The starting design is an antibody Fv, a paired VH and VL, that the model cannot place with confidence anywhere on its target, a helix-turn-helix domain-containing protein. All structures and binding outcomes here are computed, and none has been checked by experiment.

Target: MRYLTTAEVAERYRTAESTVRYWRQIKKGPRGIKVGKRVLYPEAELLRYERTLIDGQEEWGLAS

Starting design: VH: QVQLQESGPGLVKPSETLSLTCSVSGGSISGYGWTWIRQPPGKGLEWVGYIDPDGIPTYNPSLKSRITISVAPSKNHFSLELTSMTAADTAVYYCARGIVFTEETFHYWGQGTLVTVSS VL: DIVMTQSPVSLPVTPGEPASISCNSSQSLRRSKVLYDLDWYLQKPGQSPKLMIYLASYRFFGVPDRFSGSGSGTDFTLKISRVEAEDVGVYYCMQHRQFPATFGPGTRVDIK

Predicted starting complex, target first:
């Protein structure tokens, strides 16, 4: 399973890293896991999150 | 569930203006970008233009001087005007919306409406 | 404009056999190290296009796992591991790296 950094998640969604970190703080967006001092995102979690956006028709960017 | 539906005349005379409306149901038009795509009969797909969530349009350069795309948020519609129609503009016209995390990846499509340019 | 080409133009297939469709762009479609702004659509007869693969390699939700996308830079491939009768139609690649978004000319897949 591939894991993504905060920077790679930001590139995927064409947003700032600070936005991705903000999503973590407010517990919105894809879930990261702690691996030591780093936060990594399983690719499967990004796909799960993306599915919820499509199925639930969640409004992108509301939390910012 | 979001659904898109094109409406407008099926027949337009040469040199006249095409006016199409896309009605959006099952979701809000606000906060998203909206796209028009067309397909001449028996041929491939051509991107016509896009209007972003802030109301800023981007048009295909091949058509740019003839296109206007606009949004009517109170009616949950967006529209296409294409001036100076010719036989080359005969096509099925689709409205479309991208998926929320990649705006130019089109999952939501209307059923398409055939517009014929004929005298 | 980024010019998209596809091969073959027409692909007759036997059900149960694999199929492969190529798409080539005149410029790189790279968004990032591992992401490419290339999507695949299937247009079944009489229908609107349906999204199959996004960002070169990600299968859209509900799309059967016999479909896969690969490639990088300017060269991309859609593969069907075992073709079924429902897979008939015209497959289009589309780039959205640069405005205007542009489509390939299409590959018609038919059962022979």
């Amino acid at each position: 399973m591939r894991y993504l950094t905060t920077a790679e998640v930001a590139e995927r969604y064409r947003t700032a890293e600070s936005t991705v970190r903000y999503w973590r703080q407010i517990k919105k967006g894809p879930r990261g896991i702690k691996v030591g001092k780093r936060v990594l995102y399983p690719e499967a979690e990004l796909l799960r999150y993306e599915r919820t956006l499509i199925d639930g028709q969640e409004e992108w960017g509301l939390a910012s | 569930q979001v659904q898109l539906q094109e409406s407008g005349p099926g027949l337009v005379k040469p040199s006249e203006t095409l006016s199409l409306t896309c009605s959006v149901s099952g979701g809000s038009i606000s906060g998203y970008g909206w796209t028009w795509i067309r397909q001449p009969p028996g041929k491939g797909l051509e991107w016509v233009g896009y209007i972003d969530p802030d109301g800023i349009p981007t048009y295909n350069p091949s058509l740019k001087s003839r296109i206007t795309i606009s949004v009517a948020p109170s009616k949950n519609h967006f529209s296409l005007e294409l001036t100076s129609m010719t036989a080359a503009d005969t096509a099925v016209y689709y409205c479309a919306r991208g998926i929320v995390f990649t705006e130019e990846t089109f999952h939501y499509w209307g059923q398409g409406t055939l517009v014929t340019v004929s005298s | 404009d980024i010019v998209m080409t596809q091969s073959p133009v027409s692909l007759p297939v036997t059900p149960g056999e694999p199929a492969s469709i190529s798409c080539n762009s005149s410029q790189s479609l790279r968004r990032s190290k591992v992401l490419y702004d290339l999507d695949w659509y299937l247009q079944k007869p009489g229908q609107s296009p349906k999204l199959m693969i996004y960002l070169a390699s990600y299968r859209f939700f509900g799309v059967p796992d016999r479909f896969s996308g690969s490639g990088s830079g300017t060269d991309f491939t859609l593969k069907i591991s075992r073709v079924e009768a429902e897979d008939v139609g015209v497959y289009y690649c589309m780039q959205h790296r640069q405005f205007p978004a542009t489509f390939g000319p299409g590959t018609r897949v038919d059962i022979k």

Residues are numbered sequentially along each chain, not by an antibody convention. Each candidate is made from the working design, the best so far, and compared with it.

## Candidate 1

VH Val100→Thr in CDR-H3 accompanies VL Tyr54→Arg in the framework and VL Tyr58→Phe in CDR-L2. The original residues have no assignable contacts. With these substitutions, predicted binding comes out weaker. The placement remains uncertain, so contacts cannot explain the loss.

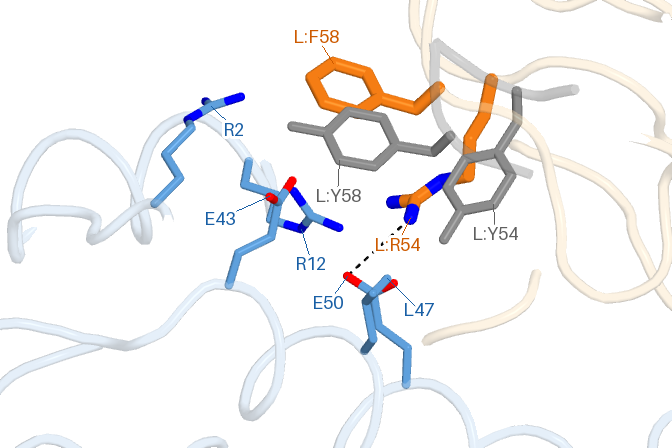
VL Tyr58→Phe and Tyr54→Arg with target Arg2, Arg12, Glu43 and Glu50; close-ups show old side chains gray, new ones orange and target residues blue. These views use one predicted model apiece and draw its polar contacts as dashes; a bond that most other predictions lack is treated as absent in the text.

## Candidate 2

VH Tyr108→Pro replaces a CDR-H3 residue with no known partner. The predicted outcome is a loss, again without a reliable pose. Proline may distort the base of the loop.

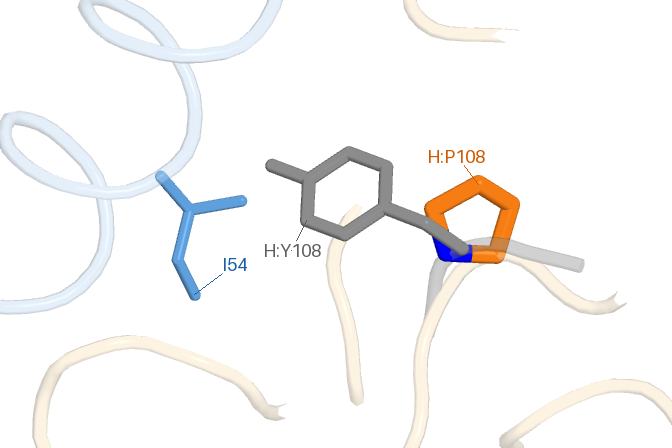
VH Tyr108→Pro with target Ile54.

## Candidate 3

VH Ile99→Ala and Phe101→Val in CDR-H3 join VL Asp37→Gly in CDR-L1, shrinking three side chains whose contacts are undefined. The model says this weakens the interface. No clear pose emerges to show why, and the starting design stays in place.

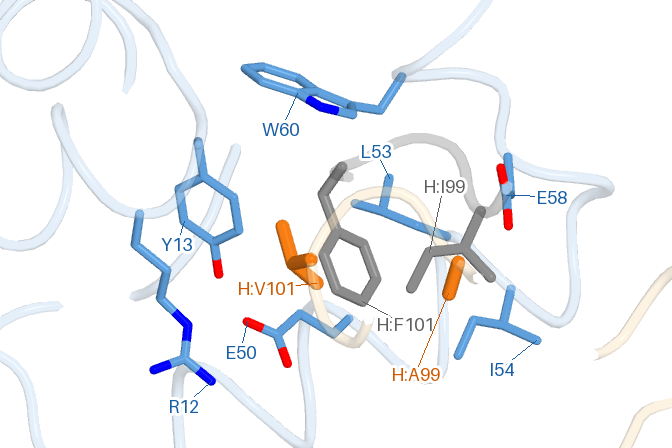
VH Phe101→Val and Ile99→Ala with target Tyr13, Glu50, Ile54 and Trp60.

## Candidate 4

VL Ser57→Glu adds a negative charge to CDR-L2, where serine has no established contact. In this model, it appears to leave the Fv better at binding, and it enters the working design.

The Fv now has a defined pose, with VL Glu57 forming a salt bridge to target Arg2. This pairing plausibly anchors it, outweighing repulsion from nearby target Glu43.

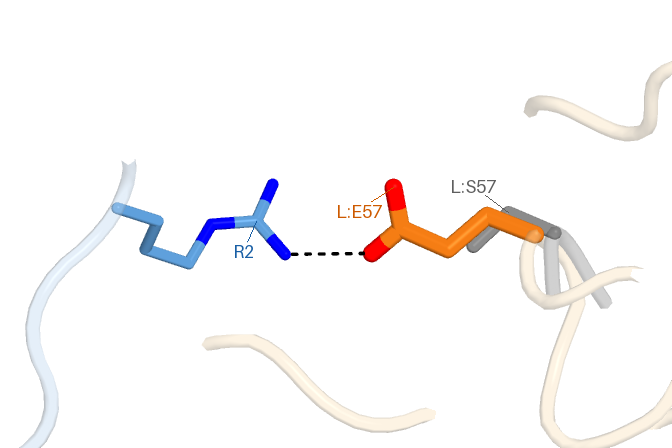
VL Ser57→Glu with target Arg2.

## Candidate 5

VH Arg97→Asn alters a CDR-H3 residue that forms a salt bridge with target Glu58. Predicted binding worsens sharply, and the pose becomes uncertain. Short, neutral asparagine cannot replace that charge pair, and may also support the loop less well.

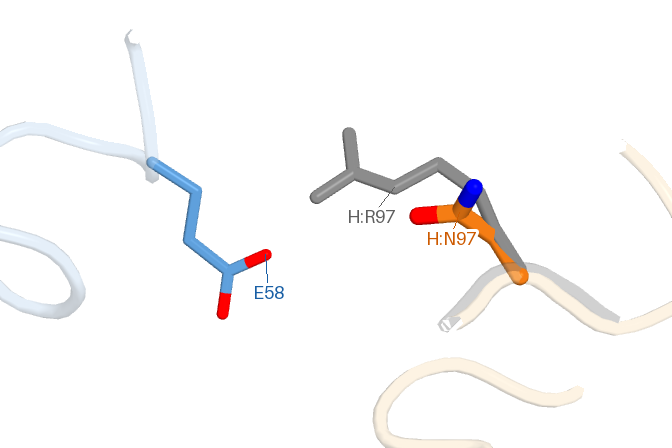
VH Arg97→Asn, laid onto the earlier design's pose, with target Glu58.

## Candidate 6

VL Asp37→Glu lengthens a side chain salt-bridged to target Arg14. VL Phe61→Arg replaces a CDR-L2 ring resting against target Glu50, Arg51 and Ile54.

If both are made, binding is predicted to be far poorer, with no dependable placement. Glutamate may overreach its partner, or arginine may sacrifice nonpolar contact while bringing positive charge near target Arg51. The two effects cannot be separated.

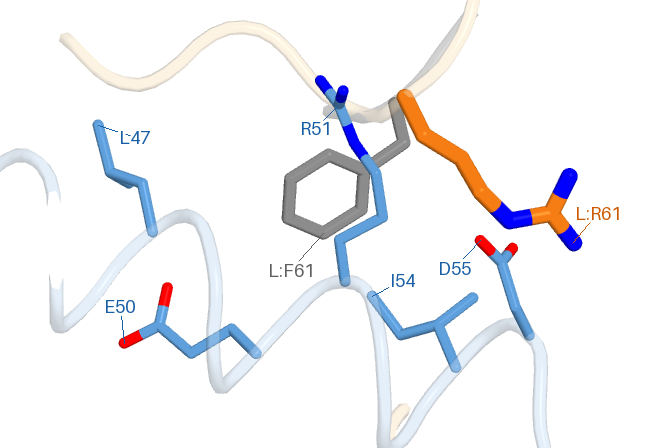
VL Phe61→Arg with target Glu50, Arg51 and Ile54.

## Candidate 7

This candidate combines VH Thr102→Leu, VL Arg31→Tyr and VL Arg97→Leu. The CDR-H3 threonine has no consistent contact. Both arginines, in CDR-L1 and CDR-L3 respectively, lie near target Arg14; VL Arg31 also touches it and hydrogen-bonds to the backbone of target Arg12.

With these substitutions, modelled binding comes out stronger, and all three are kept. VH Leu102 meets target Arg14, VL Tyr31 lies against target Glu11 and Arg14, and VL Leu97 makes no lasting contact. Trading repulsion for packing around Arg14 probably outweighs the lost hydrogen bond, though no substitution can be credited alone.

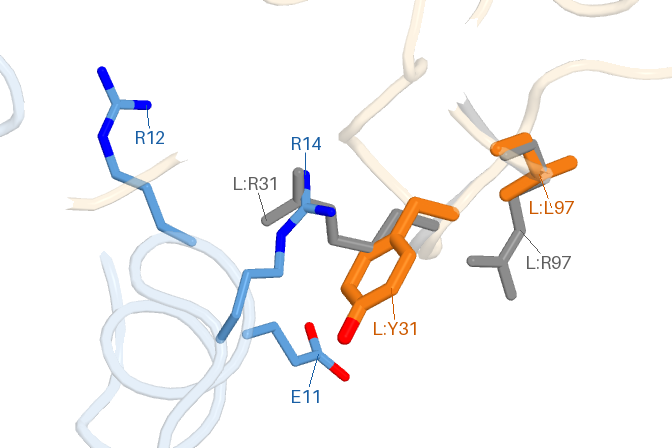
VL Arg31→Tyr and Arg97→Leu with target Glu11, Arg12 and Arg14.

## Candidate 8

VL Tyr31→Met removes the ring against target Glu11 and Arg14, while VL Leu55→Phe enlarges a CDR-L2 residue that only grazes Arg14. The computed outcome is a large loss, and the pose is no longer clear. Flexible methionine may cover the arginine less well, or phenylalanine may crowd it.

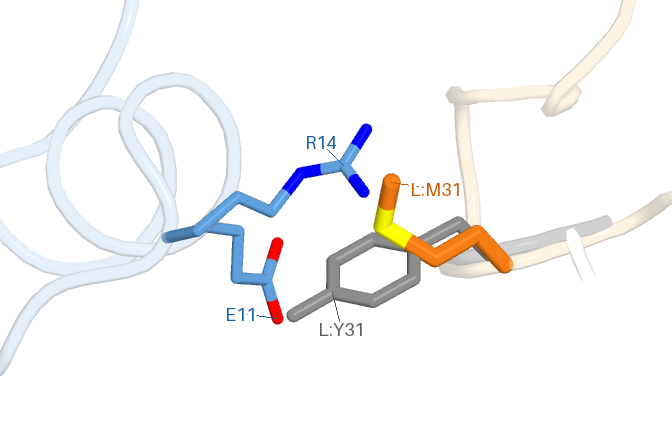
VL Tyr31→Met, laid onto the earlier design's pose, with target Glu11 and Arg14.

## Candidate 9

VL Val34→Thr changes a CDR-L1 residue with no persistent target contact. The model says the interface is about as good as before. The similarly sized threonine also stays clear of the target, which may explain the tolerance. The working design keeps valine.

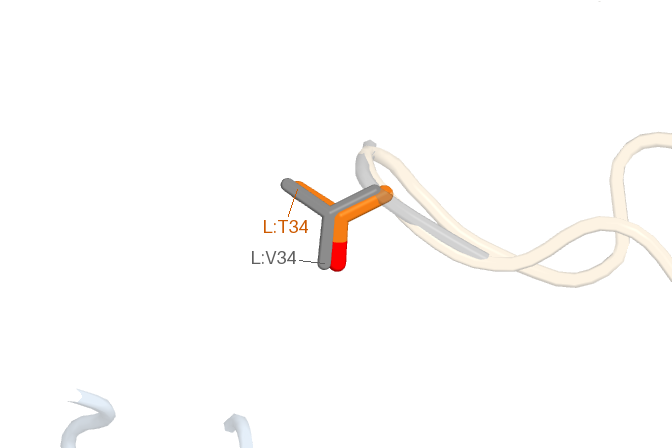
VL Val34→Thr, with no target residue close enough to draw.

## Candidate 10

VL Ser32→Gly and Asp37→Gly remove two CDR-L1 side chains, one brushing target Glu11 and the other paired with target Arg14. In this model, they appear to leave the Fv much worse at binding, with no settled position. The missing salt bridge is a likely cause, although two glycines could also loosen the loop.

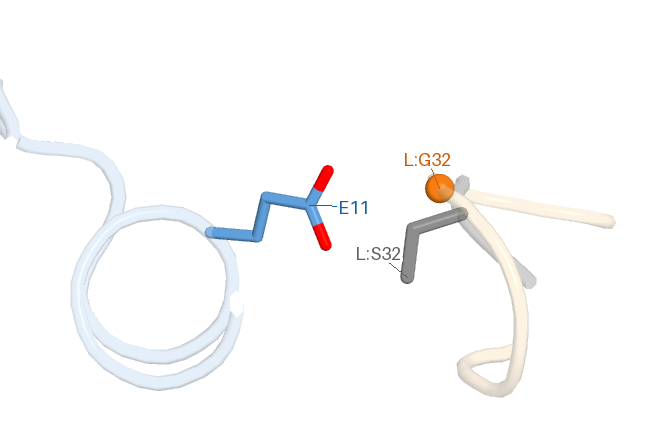
VL Ser32→Gly, laid onto the earlier design's pose, with target Glu11.

## Candidate 11

VH Val100→Pro changes a residue nestled against target Leu53 and Trp60. Predicted binding improves, and proline joins the working design. It touches the same residues, so the contacts do not explain the gain. Its ring may hold CDR-H3 in a shape suited to this hydrophobic patch.

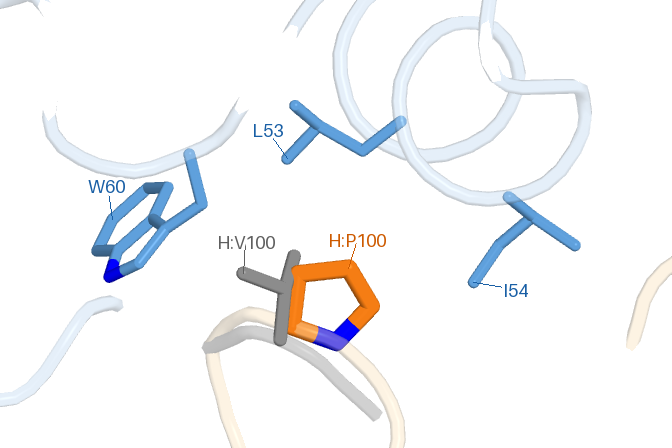
VH Val100→Pro with target Leu53, Ile54 and Trp60.

## Candidate 12

VH Glu103→Pro in CDR-H3 and VL Phe99→Pro in CDR-L3 replace residues that do not regularly touch the target. If both are made, binding is expected to be better, and the pair is carried forward.

Neither proline engages the target. Elsewhere, the VH Pro100 backbone gains a hydrogen bond to target Trp60 and VL Ser32 gains one to target Glu11, while VH Phe101 loses touch with target Leu53. One or both prolines may act indirectly, by adjusting loop shape.

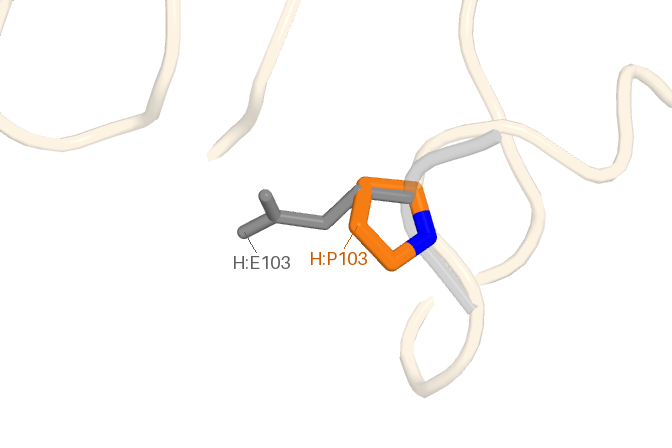
VH Glu103→Pro, with no target residue close enough to draw.

## Candidate 13

VH Pro100→Leu replaces the residue that contacts target Leu53 and hydrogen-bonds through its backbone to target Trp60. With leucine, predicted binding comes out weaker. Contact with both residues survives, but that hydrogen bond disappears, as does the one from VL Ser32 to target Glu11. Since proline outperforms both valine and leucine, backbone geometry seems to matter more than hydrophobic bulk.

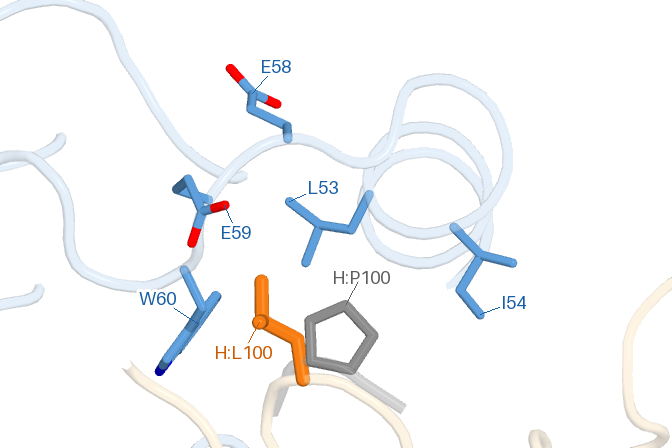
VH Pro100→Leu with target Leu53 and Trp60.

## Candidate 14

The substitutions are VH Ile99→Gln, VL Leu35→Asp and VL Tyr54→Asn. The isoleucine meets target Ile54, the CDR-L1 leucine lies against target Glu11 and Arg12, and the tyrosine hydrogen-bonds to target Glu50.

The predicted outcome is a large loss, leaving the placement unresolved. Any of the three could contribute: glutamine is polar, aspartate may repel Glu11, and asparagine may fall short of Glu50.

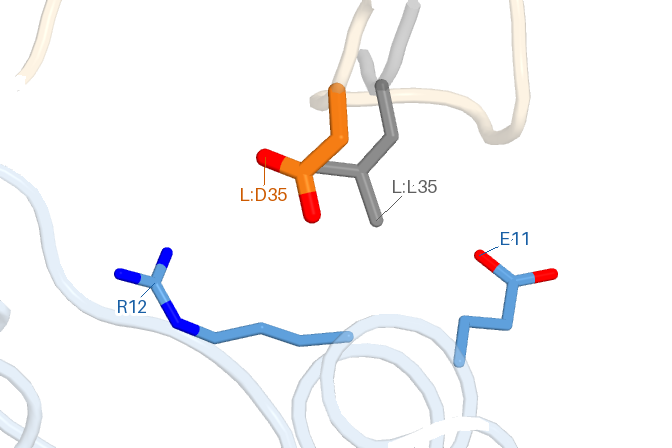
VL Leu35→Asp with target Glu11 and Arg12.

## Candidate 15

VH Phe101→Tyr adds a hydroxyl to a ring lodged against target Tyr13, Glu50 and Trp60. VL Tyr31→Asn replaces a ring now touching only target Arg14, and VL Ser32→Thr branches the side chain hydrogen-bonded to target Glu11.

The model says this greatly weakens the interface, and it finds no convincing pose. A buried hydroxyl, lost aromatic packing or crowding at Glu11 could each be responsible.

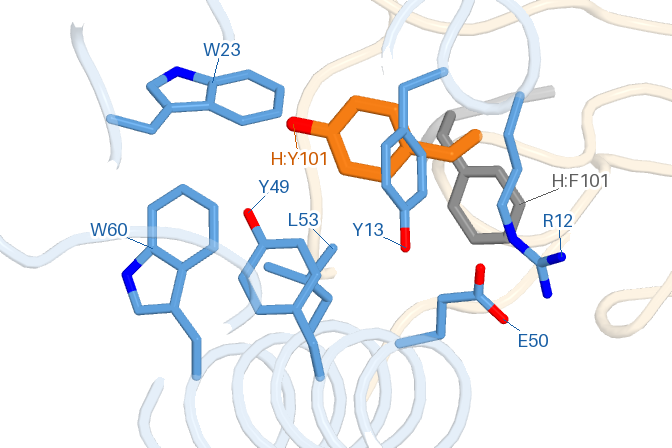
VH Phe101→Tyr with target Tyr13, Glu50 and Trp60.

## The resulting design

Candidate 12 is the best overall, with a confidently modelled interface and far better predicted binding than the start. It carries VH Pro100, Leu102 and Pro103, and VL Tyr31, Glu57, Leu97 and Pro99.

Final design: VH: QVQLQESGPGLVKPSETLSLTCSVSGGSISGYGWTWIRQPPGKGLEWVGYIDPDGIPTYNPSLKSRITISVAPSKNHFSLELTSMTAADTAVYYCARGIPFLPETFHYWGQGTLVTVSS VL: DIVMTQSPVSLPVTPGEPASISCNSSQSLRYSKVLYDLDWYLQKPGQSPKLMIYLAEYRFFGVPDRFSGSGSGTDFTLKISRVEAEDVGVYYCMQHLQPPATFGPGTRVDIK

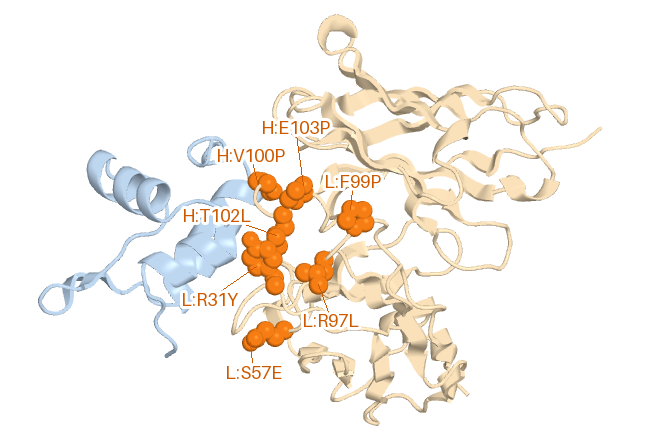
The final complex, with the target pale blue, the Fv pale orange and side chains that differ from the start as orange spheres.

## What the target wants

The predictions favor acidic partners for two loop arginines: VL Glu57 for target Arg2 and VL Asp37 for target Arg14, with VL Tyr31 alongside the latter. They also favor nonpolar side chains across target Tyr13, Leu53, Ile54 and Trp60, supplied by VH Ile99, Pro100 and Phe101 and VL Phe60 and Phe61.

Hydroxyl groups complete the modelled interface. VL Ser32 hydrogen-bonds to target Glu11, VL Tyr54 to target Glu50, and VL Tyr58 to target Arg2, Arg12 and Glu43, while VL Leu35 covers target Glu11 and Arg12. Proline is favored at VH 100 and, as a pair, at VH 103 and VL 99, but not at VH 108 in the starting design.

The predictions argue against replacing VH Arg97 with asparagine, even though its salt bridge is not among the final contacts. On the less direct evidence of combined substitutions, they also disfavor positive charge beside target Arg14, the loss of VL Asp37, and making the hydrophobic contacts smaller or more polar.